# Editing a minibinder against a nitroreductase family oxidoreductase

The target was a nitroreductase family deazaflavin-dependent oxidoreductase from an Actinomycetes bacterium.

Target sequence: MAFADFEQALSNANQVDLTTVGRVSGEENSRPVWFVQEGETVYLLPVGGSDSQWYKNIVKTPDIRLGARGGEYSARGTPVTDRAKVDEIVDRFRSKYGHRDVEAYYPKRDVAVEVPPPA

Starting binder sequence: PEEDEEEEVQRMMPFFMRFLEFVEPDDENGTEEDRRKYEILRQIYRDYLRNGNAEGLRRQFRAFLQQ

Predicted complex (target, then binder):
Amino acid sequence: MAFADFEQALSNANQVDLTTVGRVSGEENSRPVWFVQEGETVYLLPVGGSDSQWYKNIVKTPDIRLGARGGEYSARGTPVTDRAKVDEIVDRFRSKYGHRDVEAYYPKRDVAVEVPPPA
Amino acid sequence: PEEDEEEEVQRMMPFFMRFLEFVEPDDENGTEEDRRKYEILRQIYRDYLRNGNAEGLRRQFRAFLQQ
């Protein structure tokens, strides 16, 4: 799907379907994730932080797809390891999903993933 | 109404996603049983994403947990 359609679909969604490539198997792996938008950039937050399987997959193979109502959008995910930037992203998750749930369900908040708009 | 159903999904969703992370098999060393369980959960969510049926998601996840 085109980026503009994807961006509009995300404005009405609380989850997006993330597809990554298995770092050993090379097989696709899809699962729902929470996300936040900052301008045209999307940020993802792995529940297990740097230990999360899909985060490790993205480190190896940054090509991903994000599924929303109406189709899929092909993108690249970039690891975010800068502490100040990760903290800022976590604050946006707290604003969107609530402080209690972020504290309870994201015990390891050491990394995030940045998904920039098309170049 | 529709608001009550959406509220229920949003209340459950962080637990559902955390459970997915818990059962997600290691890409190299995962068992077939773990892969099957993970695939069932993913399909439950994909059906919800496509049809918007919040009650369906909640019901199917509860049934999965009772296995």
């Amino acid at each position: 799907m085109a980026f503009a359609d994807f961006e509009q679909a995300l404005s009405n969604a609380n989850q997006v379907d993330l597809t990554t490539v298995g770092r050993v198997s090379g097989e696709e792996n899809s699962r729902p994730v929470w996300f936040v938008q900052e301008g045209e950039t999307v940020y993802l937050l792995p529940v297990g932080g740097s230990d999360s399987q899909w985060y490790k997959n993205i480190v190896k193979t940054p090509d991903i797809r994000l599924g929303a109502r109406g189709g899929e959008y092909s993108a690249r995910g970039t690891p975010v390891t800068d502490r100040a930037k990760v903290d800022e992203i976590v604050d946006r998750f707290r604003s969107k999903y609530g402080h209690r749930d972020v504290e309870a369900y994201y015990p390891k908040r050491d990394v995030a993933v940045e998904v920039p708009p098309p170049a | 109404p529709e608001e009550d159903e959406e509220e229920e999904v949003q209340r459950m969703m962080p637990f559902f996603m955390r459970f997915l992370e818990f059962v997600e098999p290691d890409d190299e060393n995962g068992t077939e049983e773990d892969r099957r369980k993970y695939e069932i959960l993913r399909q439950i969510y994909r059906d919800y994403l496509r049809n918007g049926n919040a009650e369906g998601l909640r019901r199917q996840f509860r049934a999965f947990l009772q296995q």

All structures and binding effects described here were computed, and none was measured.

## Trp14, Gln38 and Leu46

The first candidate put tryptophan in place of Pro14, glutamine in place of Tyr38 and leucine in place of Arg46. Predicted affinity fell far below that of the parent, the best design so far. Pro14 had rested against target Trp34 and Tyr105, and Tyr38 had hydrogen-bonded to target Asn29. No reliable pose emerged, so crowding by tryptophan remained only a guess.

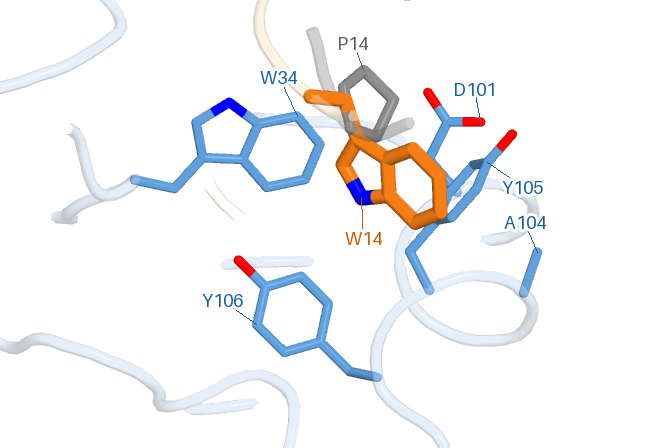
Tryptophan (orange) in place of Pro14 (gray), overlaid on the parent's pose, with target Trp34 and Tyr105 (blue). Dashes in these pictures mark polar contacts in a single prediction; the description keeps to bonds found in a majority of the models.

## Leu15, Asp24, Pro26 and Val49

With leucine in place of Phe15, aspartate in place of Glu24, proline in place of Asp26 and valine in place of Leu49, computed binding went down sharply. The parent's Glu24 and Asp26 had formed salt bridges with target Arg31 and Arg23, respectively. Shortening one acid and removing the other may have hurt, but the candidate could not be placed with confidence.

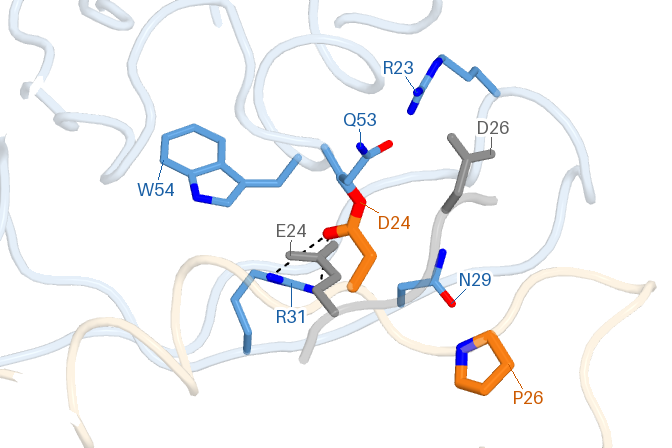
Aspartate in place of Glu24 and proline in place of Asp26, with target Arg23 and Arg31.

## Asp21 and Glu34

Aspartate in place of Glu21 and glutamate in place of Asp34 made a far better predicted binder, which became the parent. Asp21 kept the salt bridge to target Arg31, packing against Val47 and hydrogen bonds to Gly48 and Ser52, but lost a bond to Trp54. Binder position 34 made no lasting contact in either form. The shorter acid perhaps fitted more comfortably, though the contacts did not explain the gain.

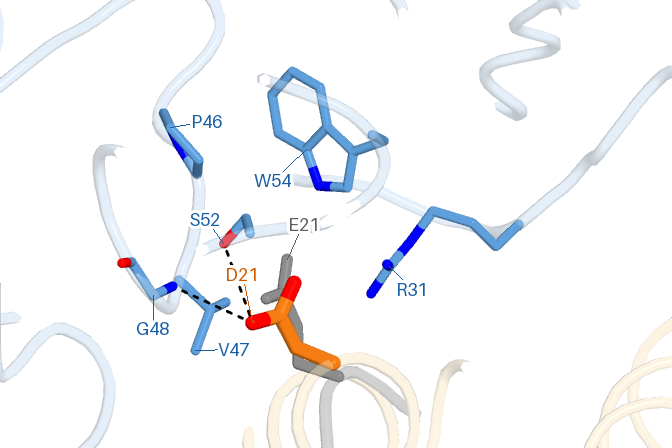
Aspartate in place of Glu21, with target Arg31, Val47, Ser52 and Trp54.

## Asn10 and Glu26

Asparagine in place of Gln10 and glutamate in place of Asp26 were predicted to weaken binding greatly. Asn10 still hydrogen-bonded to target Asn14 but no longer to Gln15. Glu26 gave up the salt bridge to target Arg23 and lay against Gln53. In this parent, the lost polar contacts apparently went uncompensated.

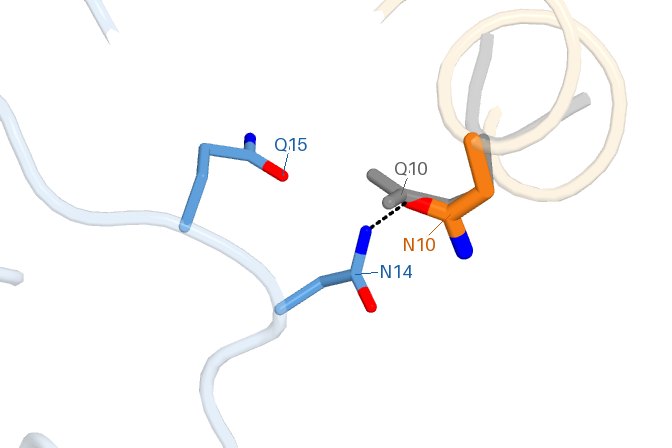
Asparagine in place of Gln10, with target Asn14 and Gln15.

## Thr24, Ile25 and Met38

Predicted affinity fell steeply with threonine in place of Glu24, isoleucine in place of Pro25 and methionine in place of Tyr38. Both Glu24 and Tyr38 had hydrogen-bonded to target Asn29, and removing proline may have loosened the binder's loop. Without a trustworthy pose, the cause stayed open.

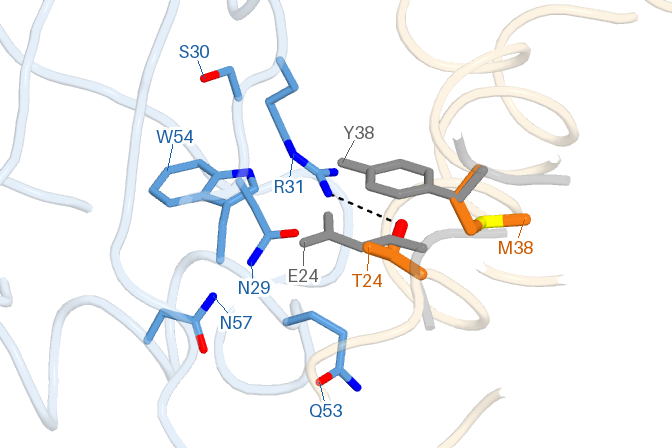
Threonine in place of Glu24 and methionine in place of Tyr38, with target Asn29 and Arg31.

## Leu15, Leu16, Ile17 and Met20

This candidate carried leucine in place of both Phe15 and Phe16, isoleucine in place of Met17 and methionine in place of Leu20, all in the first helix. It was a poorer predicted binder. Leu16 lost the contact that the larger aromatic ring had made with target Pro32, while the other three kept their partners. Binder Gln10 also lost two hydrogen bonds, so either region could have contributed.

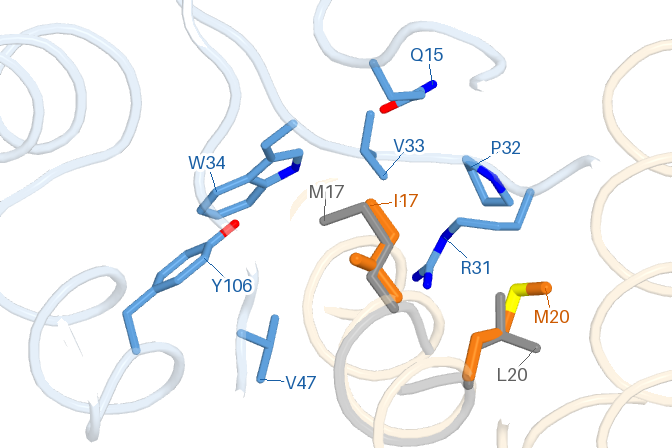
Isoleucine in place of Met17 and methionine in place of Leu20, with target Arg31, Pro32 and Trp34.

## Glu18, Asn21, Arg24 and Arg28

Glutamate in place of Arg18, asparagine in place of Asp21 and arginine in place of both Glu24 and Glu28 sent computed binding far down. Both acids that had paired with target Arg31 were gone, and one had become a positive charge. Repulsion was plausible, although no dependable pose was available to show it.

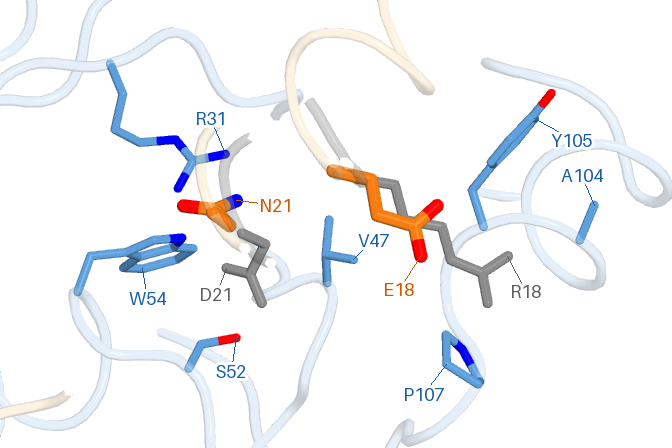
Glutamate in place of Arg18 and asparagine in place of Asp21, overlaid on the parent's pose, with target Arg31, Val47 and Tyr105.

## Arg6, Ala14, Lys18 and Met20

With arginine in place of Glu6, alanine in place of Pro14, lysine in place of Arg18 and methionine in place of Leu20, predicted affinity rose. All four edits were carried forward. Arg6 made no persistent contact, and Ala14 still touched target Trp34 and Tyr105. Lys18 lost packing against target Val47, as Met20 did against target Pro32. The benefit may have been indirect, since binder Asp21 gained hydrogen bonds to target Trp54 and the Val47 backbone.

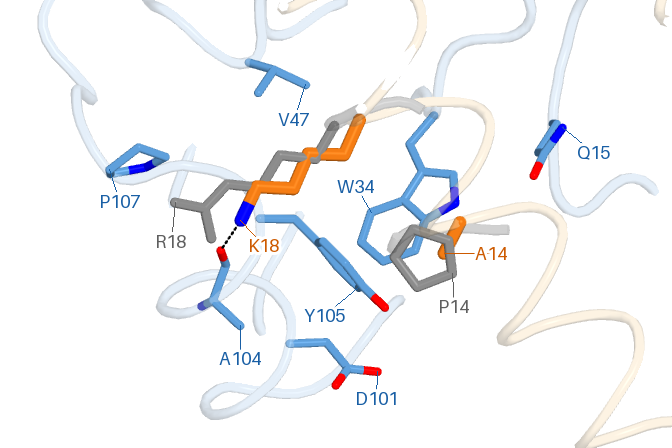
Lysine in place of Arg18 and alanine in place of Pro14, with target Trp34, Val47 and Tyr105.

## Phe18 and Gln26

Phenylalanine in place of Lys18 and glutamine in place of Asp26 were predicted to weaken binding. Phe18 lay against target Val47 and Tyr105 but could not replace lysine's hydrogen bond to the target's Ala104 backbone. Neutral Gln26 lost the salt bridge to target Arg23. The added packing seemingly did not repay these losses.

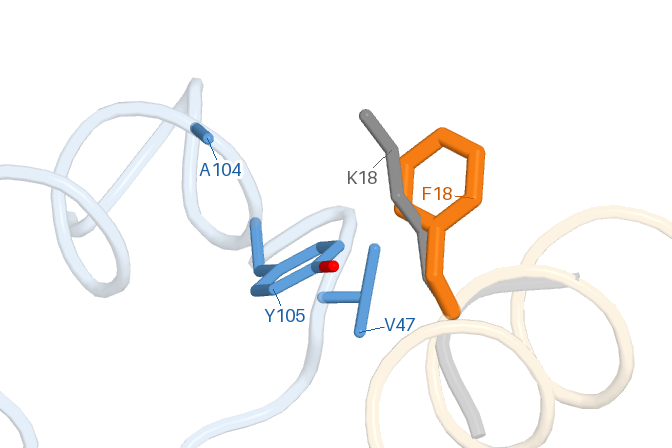
Phenylalanine in place of Lys18, with target Val47, Ala104 and Tyr105.

## Val17, Val18 and Leu21

Valine in place of both Met17 and Lys18, with leucine in place of Asp21, gave a much poorer predicted binder. Val17 no longer reached target Val33 and Trp34, and Val18 kept only target Tyr105. Leu21 was similar to aspartate in shape but lacked the oxygens that had bonded to target Val47, Ser52 and Trp54. Lost reach and lost polarity probably both counted.

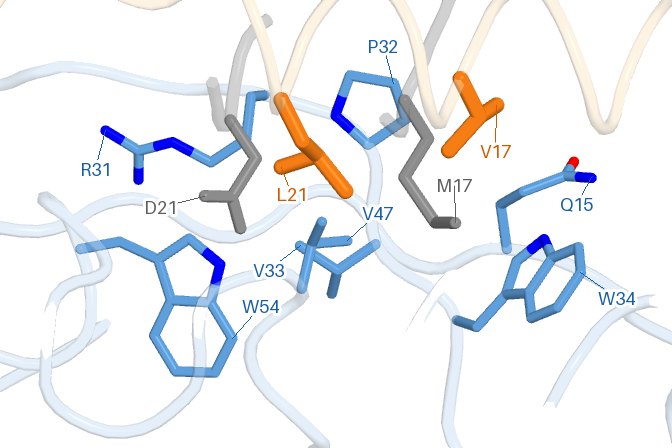
Leucine in place of Asp21 and valine in place of Met17, with target Pro32, Trp34, Val47 and Trp54.

## Ile13 and Asn27

With isoleucine in place of Met13 and asparagine in place of Asp27, computed binding went down heavily. Ile13 still touched target Gln15. Asp27 had hydrogen-bonded to the backbone of target Arg23, Val24 and Ser25, whereas Asn27 merely leaned against target Gln53. Backbone amides in a loop often cradle a carboxylate, and leaving this site empty was the likely cost.

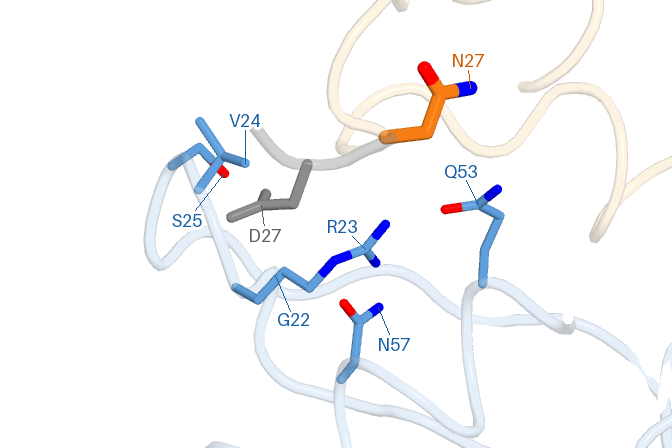
Asparagine in place of Asp27, with target Arg23, Val24, Ser25 and Gln53.

## Ile17 and Ser21

Isoleucine in place of Met17 and serine in place of Asp21 lowered predicted affinity. Branched Ile17 touched target Gln15 and Pro32 but let go of Val33 and Trp34. Ser21 stayed beside target Val47 without any of aspartate's hydrogen bonds, suggesting that a short hydroxyl was an inadequate substitute.

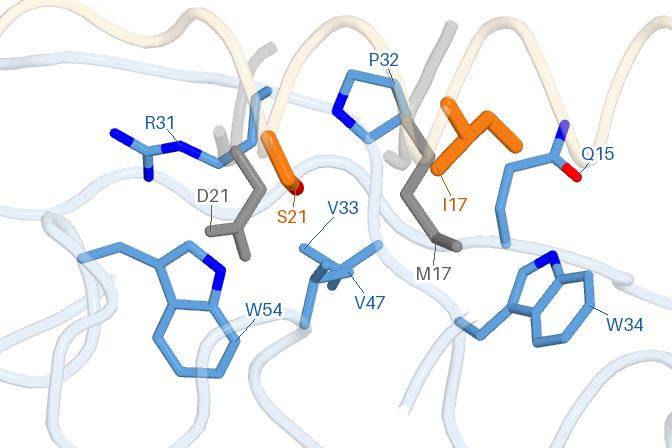
Isoleucine in place of Met17 and serine in place of Asp21, with target Pro32, Trp34 and Val47.

## Ile22, Arg24 and Ser26

Isoleucine in place of Phe22, arginine in place of Glu24 and serine in place of Asp26 were predicted to weaken binding severely. Ile22 lost touch with target Val47. Arg24 paired with target Glu27 instead of Arg31, and Ser26 traded the bridge to target Arg23 for a backbone hydrogen bond to Ser25. Binder Lys18 also lost its contacts, so the damage appeared widespread.

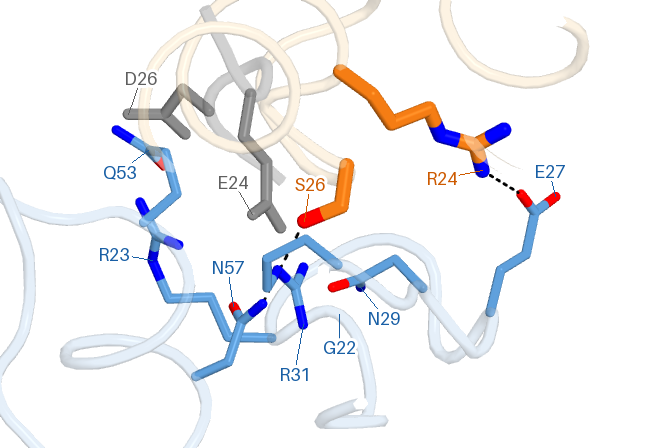
Arginine in place of Glu24 and serine in place of Asp26, with target Arg23, Glu27 and Arg31.

## Gln26 and Asn42

The candidate with glutamine in place of Asp26 and asparagine in place of Arg42 was a poorer predicted binder. Gln26 hydrogen-bonded to target Gln53 but had no charge to pair with Arg23. In the second helix, the shorter Asn42 lost the bond to target Asn29. Either loss could have been responsible.

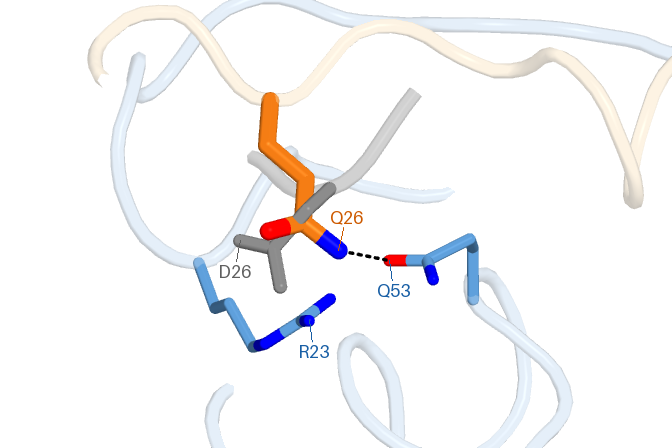
Glutamine in place of Asp26, with target Arg23 and Gln53.

## Asn10 and Glu26 again

Asparagine in place of Gln10 and glutamate in place of Asp26 were now tried on the current parent. Computed binding went up, and both were kept. Asn10 settled against target Asn14. The longer Glu26 hydrogen-bonded to the backbone of target Arg23, Val24 and Ser25 and to the Ser25 hydroxyl, taking over from binder Asp27, which turned to target Gln53. Glu26 had not reached this site in the earlier background, which may explain the opposite outcomes.

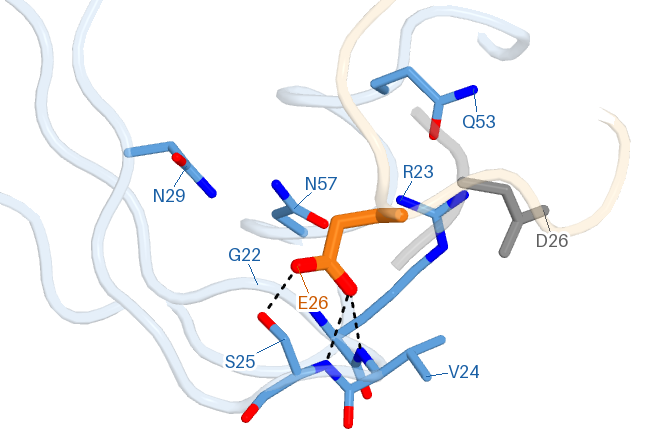
Glutamate in place of Asp26, with target Gly22, Arg23, Val24 and Ser25.

## Ile18, Ser24 and Asn27

Isoleucine in place of Lys18, serine in place of Glu24 and asparagine in place of Asp27 were predicted to strengthen binding, and this candidate became the parent. Ile18 kept target Tyr105 but lost the bond to Ala104. Ser24 gave up target Arg31 and Asn57 while remaining, like binder Asn27, against target Gln53. These contacts did not explain the gain. Asn27 was presumably affordable now because binder Glu26 held the target loop.

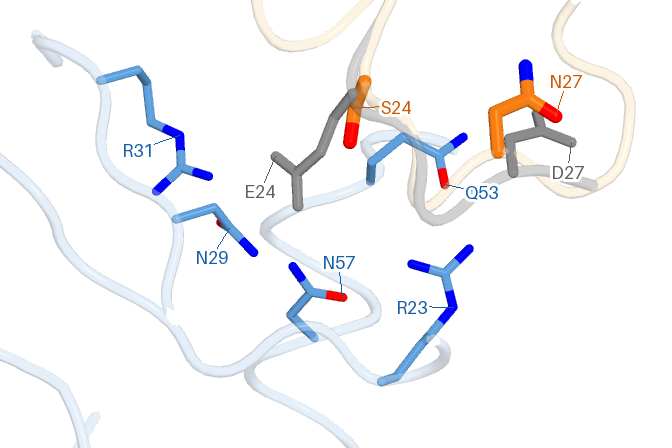
Serine in place of Glu24 and asparagine in place of Asp27, with target Arg31, Gln53 and Asn57.

## Gln26 and Arg45

With glutamine in place of Glu26 and arginine in place of Tyr45, predicted affinity fell sharply. Gln26 left the target's Arg23 to Ser25 loop for Asn29, Arg31 and Asn57. Arg45 formed a salt bridge with target Asp17 but lost tyrosine's packing against Arg31. The result again suggested that the loop favored a carboxylate, though the two edits were not separated.

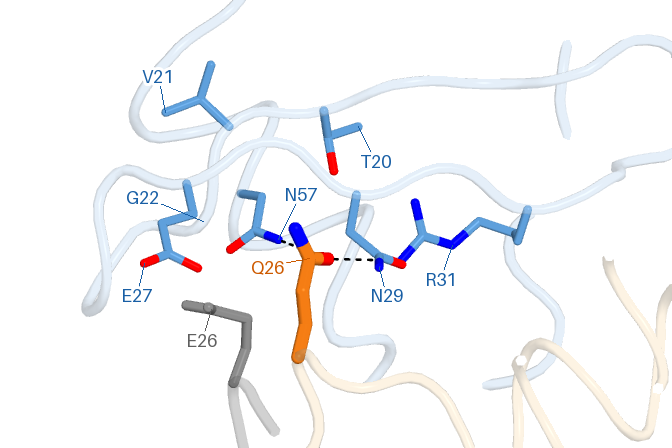
Glutamine in place of Glu26, with target Gly22, Asn29, Arg31 and Asn57.

## Leu14, Glu21, Ala27 and Met49

Leucine in place of Ala14, glutamate in place of Asp21, alanine in place of Asn27 and methionine in place of Leu49 produced a far poorer predicted binder. Leu14 packed more fully against target Trp34 and Tyr105, and Met49 stayed peripheral. Glu21, however, lost target Trp54, and Ala27 only grazed target Gln53. A looser hold on that target helix may have outweighed the extra packing.

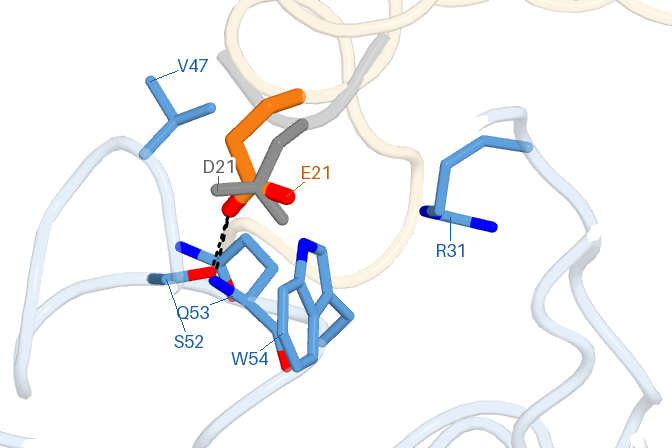
Glutamate in place of Asp21, with target Ser52, Gln53 and Trp54.

## Tyr10, Leu24 and Gln45

Tyrosine in place of Asn10, leucine in place of Ser24 and glutamine in place of Tyr45 drove computed binding far down. Tyr10 reached target Trp34 and Asp101, Leu24 stayed on target Gln53, and Gln45 kept the hydrogen bond to target Asp17 with less packing. The binder shifted, taking its Met13 and Phe16 off target Pro32, so the new contacts seemed to come at the expense of the overall fit.

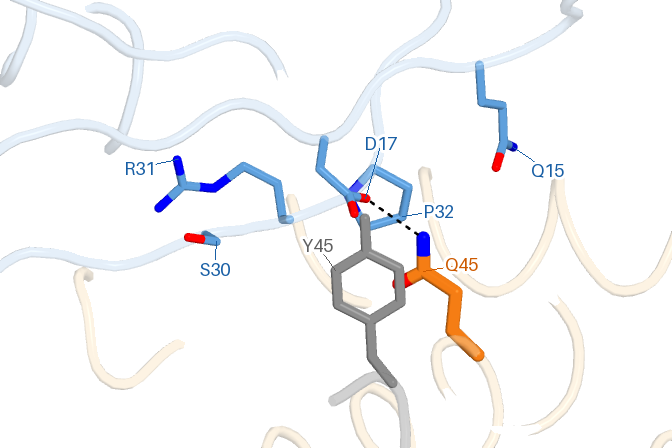
Glutamine in place of Tyr45, with target Asp17, Arg31 and Pro32.

## The final design and what the predictions favored

The best design was the candidate that introduced Ile18, Ser24 and Asn27, a far better predicted binder than the start. It also inherited Arg6, Asn10, Ala14, Met20, Asp21, Glu26 and Glu34.

Final binder sequence: PEEDEREEVNRMMAFFMIFMDFVSPENENGTEEERRKYEILRQIYRDYLRNGNAEGLRRQFRAFLQQ

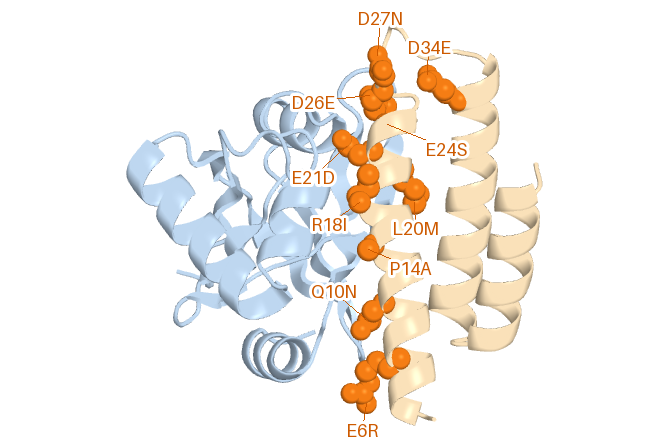
The final complex, with the target pale blue, the binder pale orange and side chains that differ from the start as orange spheres.

Because edits always came in groups, each positional preference was an inference. The predictions chiefly favored two acidic anchors. One was aspartate at binder position 21, bonded to target Ser52 and the backbone of Gln53 and Trp54. The other was a carboxylate in the target's Arg23 to Ser25 loop, supplied first by binder Asp27 and finally by Glu26. With these in place, neutral polar residues served at positions 24 and 27.

Nonpolar packing completed the interface. Long, unbranched Met17 spanned target Pro32, Val33, Trp34 and Val47. Binder Met13, Phe16 and Tyr45 gathered around target Pro32, with the tyrosine also bonding to target Asp17. Binder Ile18 met target Tyr105, and binder Met20 met target Arg31.

The predictions argued against bulky residues at position 14, branched ones at 17, a longer or neutral side chain at 21, losing the aromatic rings at 16 or 45, and leaving the target loop without an acid.